User: A lone tryptophan sits in the site this minibinder covers on Rex, a bacterial redox-sensing transcriptional repressor.

Target: MKYNYSDIPEITVRRLSVYFHILKCLKDNNVEFISSKQLASLAHTNAVSVRKDFSYFGEFGKKHIGYNVNYLMKSIMKILNISKKNSYIIVGYGNLGTAISFFPGFKDENFFLKGIFDIKEEIIGKEPIEGVKVMHIDELNDFVKENRIKFAILSTPMNVAQVVSEKLAKAGIKGILNMTGRHIRVPEKTLVFDINIVTGLEWLSYFISKKGDKK

Starting binder: STEEEKEINRKEIIALEMLKAELEIVLKQAQDRLADPNNDDETREMLRPIIRFLQKMIAQSQMMIDELKAAN

The predicted pose of the binder on its target:
Amino acid sequence: MKYNYSDIPEITVRRLSVYFHILKCLKDNNVEFISSKQLASLAHTNAVSVRKDFSYFGEFGKKHIGYNVNYLMKSIMKILNISKKNSYIIVGYGNLGTAISFFPGFKDENFFLKGIFDIKEEIIGKEPIEGVKVMHIDELNDFVKENRIKFAILSTPMNVAQVVSEKLAKAGIKGILNMTGRHIRVPEKTLVFDINIVTGLEWLSYFISKKGDKK
Amino acid sequence: STEEEKEINRKEIIALEMLKAELEIVLKQAQDRLADPNNDDETREMLRPIIRFLQKMIAQSQMMIDELKAAN
């Protein structure tokens, strides 16, 4: 079964999240099957929309039987990438890297910060995020390979961005969000997206301080 | 003071709006790349989590903007 997320309407994607939570509750209460009408009622939508939403994913429902709750829930989970763990690392733990590490929504969306890398001795060994220590960049290659990390945020100074990006690609990183402000060159199979922060790090440092104060 | 806090919030809102705008540009680039019919499956599979990561950053930035505006 092929899924093309760009072909799925945005409204359908939003409704799938609602369906997932409903189905999880039903599974926890040992409900095995649900009709499109029942699901629509619980999701505050209509049965036609429910059937249309699921038609993008193939043959979930059977005539006169309804939808298997567990199978549908697992299929939605796969489609929304909820069950897939997307481990990532941050390389360069200055103000910007720190701000990114404190984005709270990633834990509940199967994104997991696994490692933070820097060269600054004053922060190596510290654990700014529970369960995540700052490591020296020399440990990067072995860590990425052992943990099969595919995604990295690059927030080093500009002058080392190219060298570090080469280390990331050689270690097996497949996607880089480049926040250094310098264009980098890596093998074609490695995706790079440049995020050009033009406002300077002072505003992001203030963002971090404000969030901490609210707690 | 309340006026100092409101001015700080205004500056933070501007910074978050600028960050959000840049993320929206990059999200469009990633979505256009995903739509490229010449992508292999590996590229397509990597693009999806990148797009979702960018979407989460945008949503978080907007939520913080809304909170700051409500405080002013």

How are mutants judged?

Expert: Structures and binding effects alike come from computer modelling, not measurement. Each binder mutant is compared with the template, the best design so far.

User: Would you expect E42G to loosen the binder's hold?

Expert: Yes, the predicted hold loosens greatly. Glu42, on binder helix 2, forms a salt bridge with target Lys174. Glycine removes it and may destabilize the helix, but the mutant cannot be placed reliably, so the cause is uncertain.

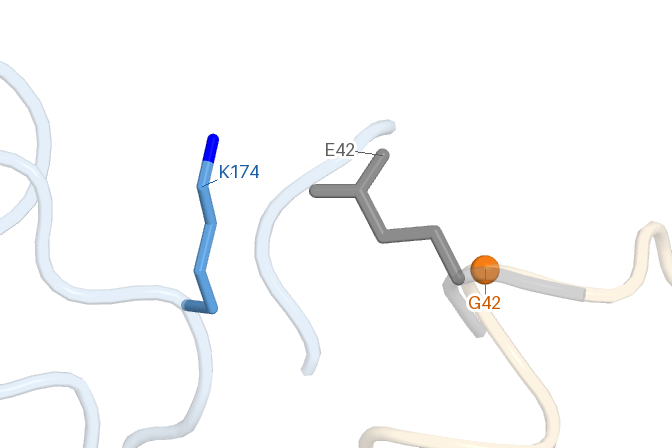
E42G overlaid on the template's pose, with the old side chain gray, the new residue orange and target Lys174 blue. Dashes in these pictures mark polar contacts in a single prediction; only those that persist from model to model count as bonds in the text.

User: Is L23K likely to make the binder stickier?

Expert: No, it is predicted to be far less sticky. Leu23, on binder helix 1, rests against target Ile195. The mutant finds no convincing pose, probably because this greasy spot suits a charge poorly.

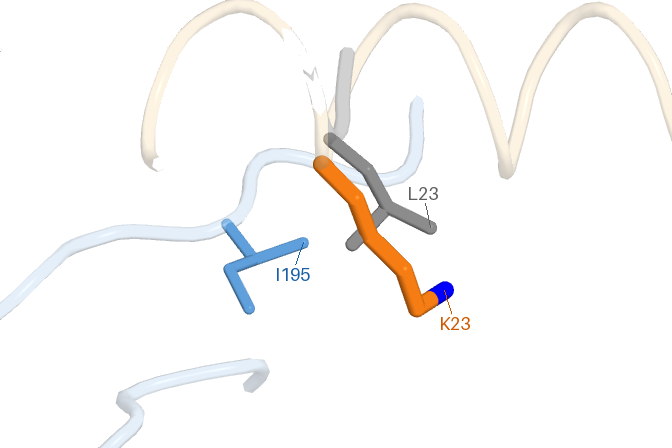
L23K overlaid on the template's pose beside target Ile195.

User: If built, would F53K beat the template?

Expert: It is expected to fall far short. Phe53 of binder helix 2 nestles among target Tyr88, Phe106, Phe111, Phe151, Ile153 and Leu177. Lysine would put a charge in that hydrophobic pocket, which may explain why no dependable complex emerges.

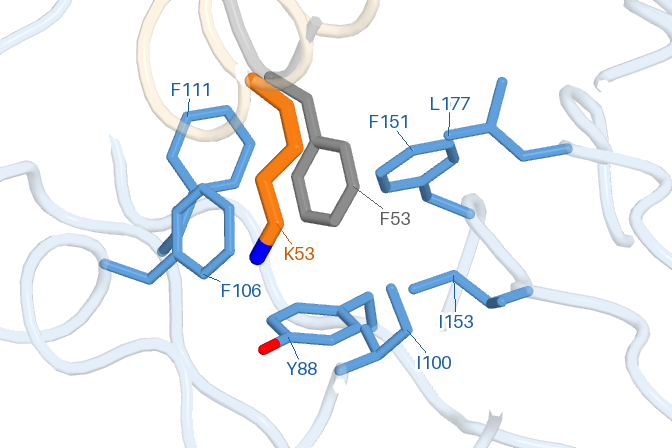
F53K overlaid on the template's pose among target residues including Tyr88, Phe106 and Phe151.

User: In what direction would E45L move binding?

Expert: Downward, by prediction. Glu45 on binder helix 2 has no steady partner, while leucine reaches target Tyr5. That added contact does not explain the decline.

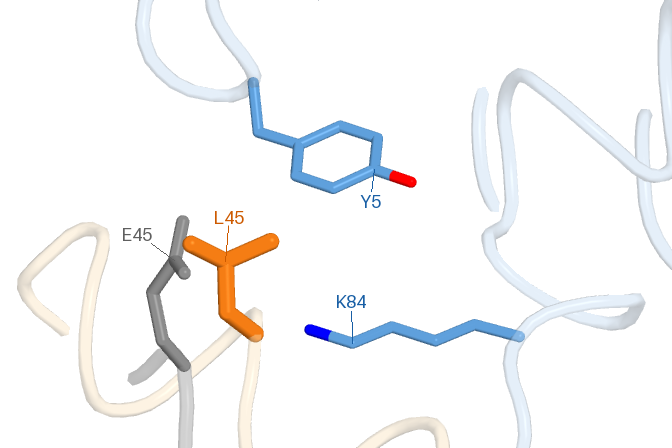
E45L with target Tyr5 and Lys84.

User: Is the binder improved by L23F?

Expert: It appears not; modelled binding worsens. The ring keeps target Ile195 and adds Met179. Binder Lys11 gains target Trp203, but binder Lys56 leaves target Phe106. The extra bulk may disturb the fit.

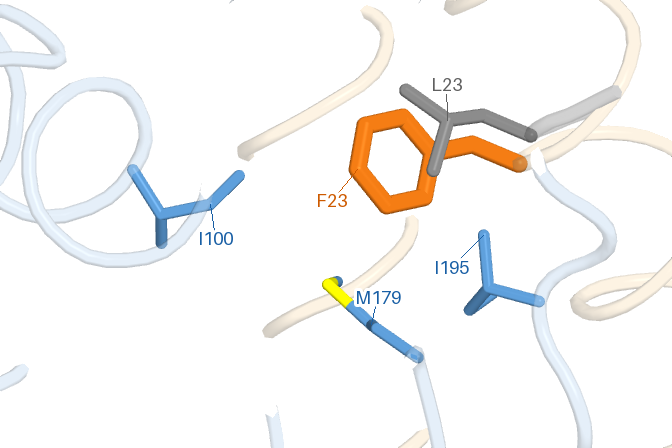
L23F with target Ile100, Met179 and Ile195.

User: Does R52W hold on as well as the template?

Expert: No, it is predicted to hold less well. Arg52 on binder helix 2 pairs with target Glu109 and lies against Phe111. Tryptophan instead meets target Phe20 and Ile82, the binder shifts, and its Lys56 also loses Glu109. Breaking both salt bridges plausibly outweighs the new packing.

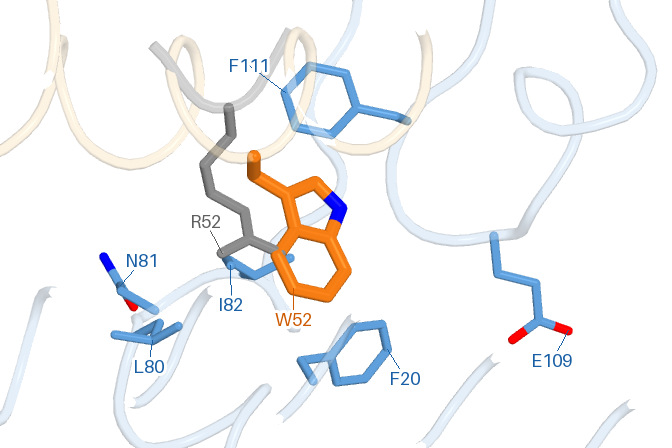
R52W with target Phe20, Ile82, Glu109 and Phe111.

User: Would you expect L54W to loosen the hold?

Expert: Yes, sharply, in the prediction. Leu54 on binder helix 2 only grazes target Ile195, yet tryptophan leaves the binder's placement unresolved. Perhaps the large ring has no room there.

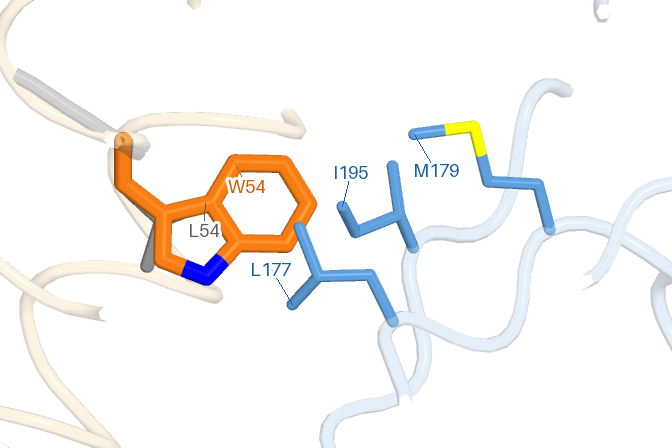
L54W overlaid on the template's pose near target Leu177, Met179 and Ile195.

User: Is A30I likely to make the binder stickier?

Expert: No, much weaker binding is expected. Ala30 on binder helix 1 sits against target Phe193. The mutant has no trustworthy pose, possibly because branched isoleucine crowds a space suited to a methyl group.

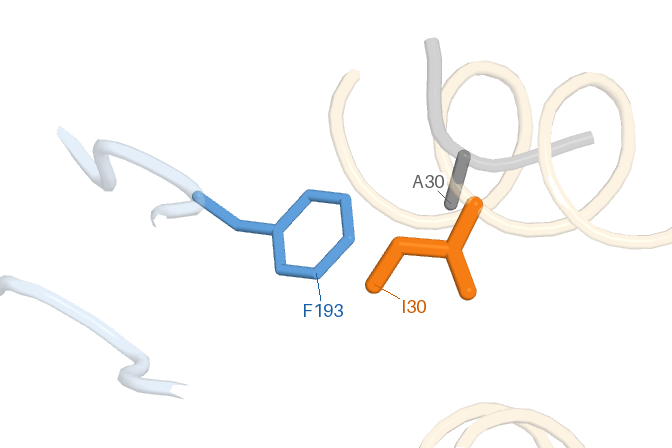
A30I with target Phe193.

User: Assuming L54E were built, would it beat the template?

Expert: Probably not; it is predicted to fall far short, with no clear docking position. Despite its light touch on target Ile195, binder Leu54 may occupy a snug, oily space that tolerates neither charge nor bulk.

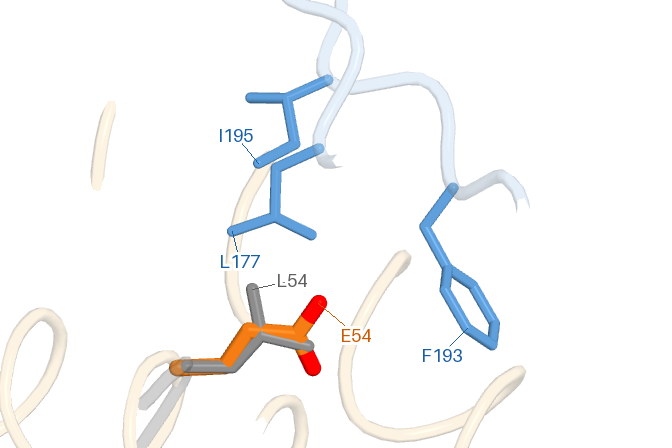
L54E overlaid on the template's pose near target Leu177, Phe193 and Ile195.

User: Which way, if any, would E12I move binding?

Expert: Upward, as computed, so this mutant becomes the template. Glu12 on binder helix 1 touches target Tyr206, whereas isoleucine meets Phe207. Binder Ile8 and Lys11 also gain target Trp203, and binder Ala15 reaches target Gly200. A hydrophobic side chain seems to seat the helix better on this aromatic surface.

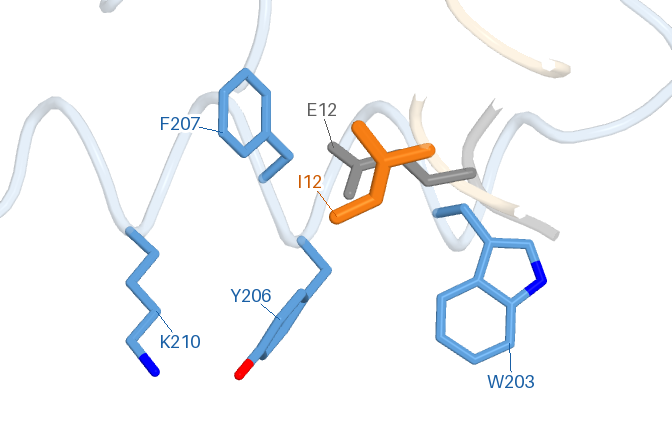
E12I with target Trp203, Tyr206 and Phe207.

User: Does I8L improve the binder?

Expert: It appears not; predicted binding hardly changes, and Ile8 stays on binder helix 1. Leucine keeps target Trp203 and adds Tyr206, but binder Leu16 loses target Phe207, and binder Leu19 trades target Ile197 and Leu204 for Leu201. These changes may cancel.

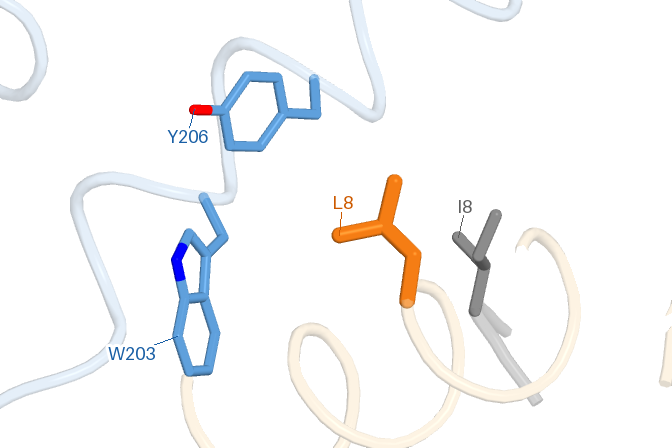
I8L with target Trp203 and Tyr206.

User: Does K11R still hold on as well?

Expert: Yes, about as well in the model, so binder helix 1 keeps Lys11. Either long, positive side chain lies against target Trp203. Binder Gln60 gains target Gly105, while binder Asp40 loses a salt bridge with target Lys189.

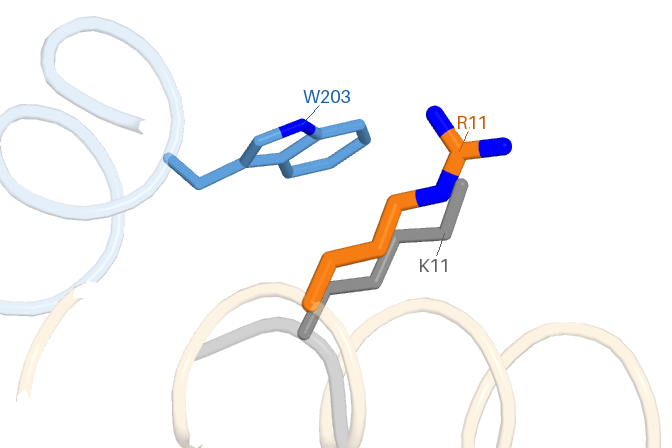
K11R with target Trp203.

User: Would you expect M46V to loosen the hold?

Expert: No, the predicted hold tightens, and the mutation joins the template. Met46 on binder helix 2 spans target Lys150, Phe151, Lys174, Gly175 and Leu191; valine keeps only Lys174 and Leu191. Binder Arg33 and Glu42 now press against target Leu191 and Lys174 respectively, though binder Leu54 loses target Leu177. The compact side chain may let its neighbors settle closer.

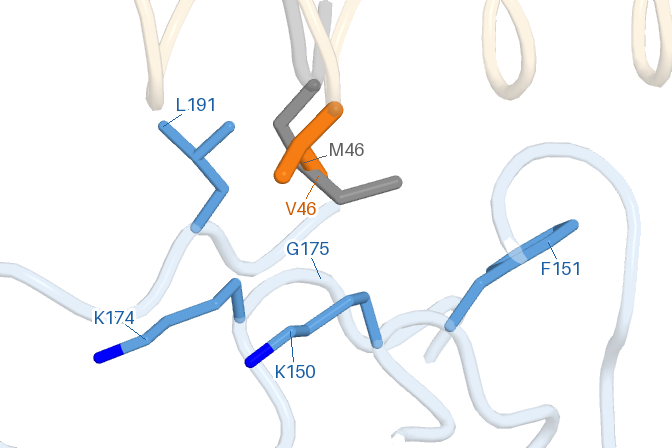
M46V with target Lys150, Phe151, Lys174 and Leu191.

User: Is L16A likely to make the binder stickier?

Expert: No, computed binding drops steeply. Leu16 on binder helix 1 leans on target Leu204, while alanine makes no lasting contact. Binder Ile8, Ala15 and Leu19 also lose target Trp203, Gly200 and Leu204 respectively, suggesting that Leu16 anchors this stretch.

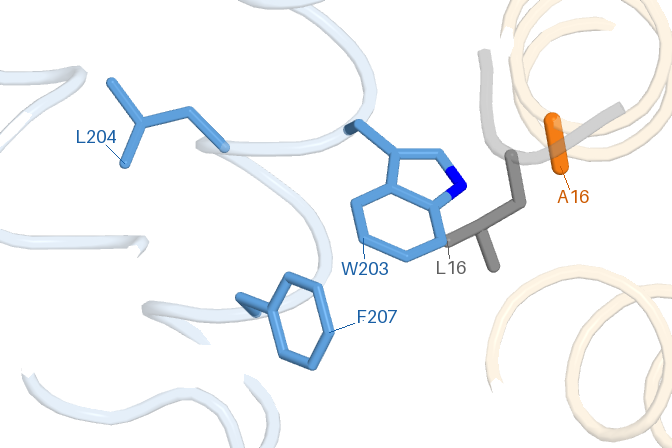
L16A with target Trp203, Leu204 and Phe207.

User: If built, would P49L beat the template?

Expert: Most likely, yes, according to the prediction, so it is carried forward. Pro49 on binder helix 2 merely brushes target Lys85, Asn86 and Phe111; leucine packs against Asn86, Phe111 and Phe151. Binder Glu42 gains a salt bridge with target Lys150, although binder Lys11 and Val46 lose target Trp203 and Leu191 respectively. Fuller packing and a more regular helix could both contribute.

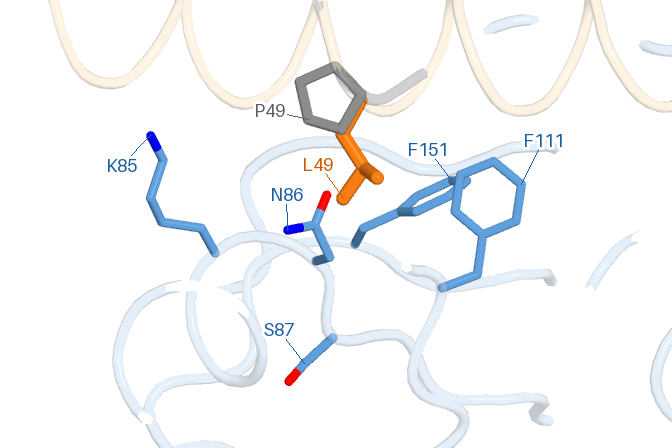
P49L with target Asn86, Phe111 and Phe151.

User: In what direction would E45S move binding?

Expert: Predicted binding stays about level, and the template stands. Binder Glu45 now touches target Lys85. Serine gives up that apparently dispensable contact, while binder Lys11 regains target Trp203.

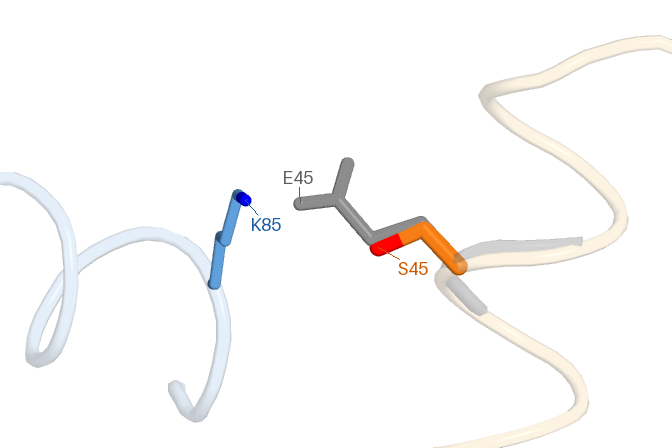
E45S with target Lys85.

User: Is the binder improved by E42K?

Expert: It appears not; modelled binding is much the same, so binder Glu42 stays. Lysine loses the salt bridge with target Lys150, while binder Lys11 and Ile12 gain target Trp203 and binder Val46 regains target Leu191. Glycine's earlier setback may therefore reflect helix flexibility more than lost charge, though the templates differ.

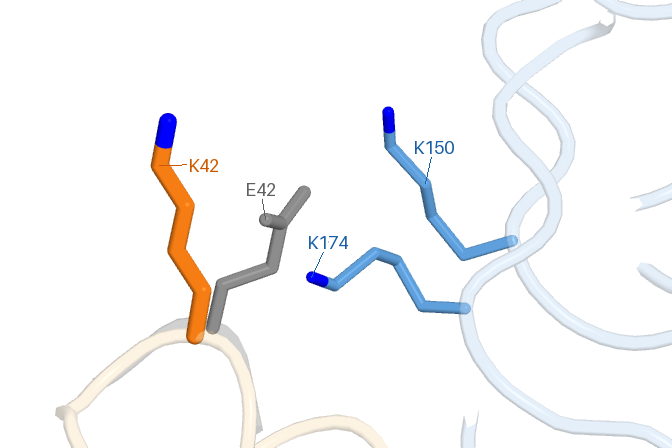
E42K with target Lys150 and Lys174.

User: Which design comes out best?

Expert: The one carrying E12I, M46V and P49L, predicted to bind far better than the start: STEEEKEINRKIIIALEMLKAELEIVLKQAQDRLADPNNDDETREVLRLIIRFLQKMIAQSQMMIDELKAAN

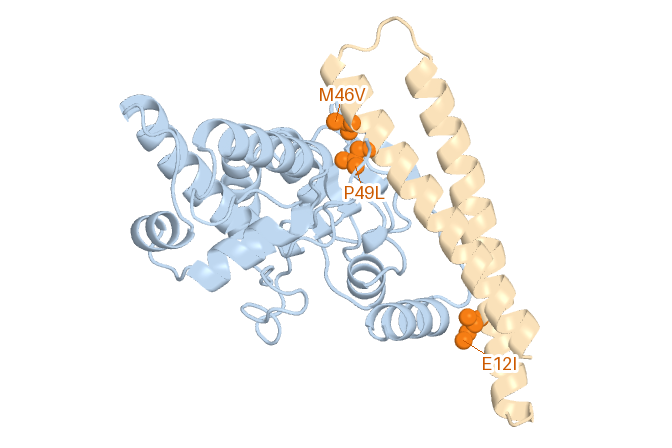
The final complex, with the target pale blue, the binder pale orange and the E12I, M46V and P49L side chains as orange spheres.

User: What does this target want from a binder?

Expert: The predictions favor a hydrophobic face with closely matched side-chain sizes. On binder helix 1, that means Ile12 and Leu16 against target Phe207, Leu23 against target Ile195, and small Ala30 against target Phe193. On helix 2, they favor aromatic Phe53 in the pocket, compact Val46, leucines at 49 and 54, and positive Arg52 opposite target Glu109.

Binder positions 8 and 11 tolerate conservative swaps, 42 accepts lysine, and 45 accepts serine. The predictions disfavor charge at 23, 53 or 54, extra bulk at 23, 30 or 54, alanine at 16, glycine at 42, leucine at 45 and tryptophan at 52.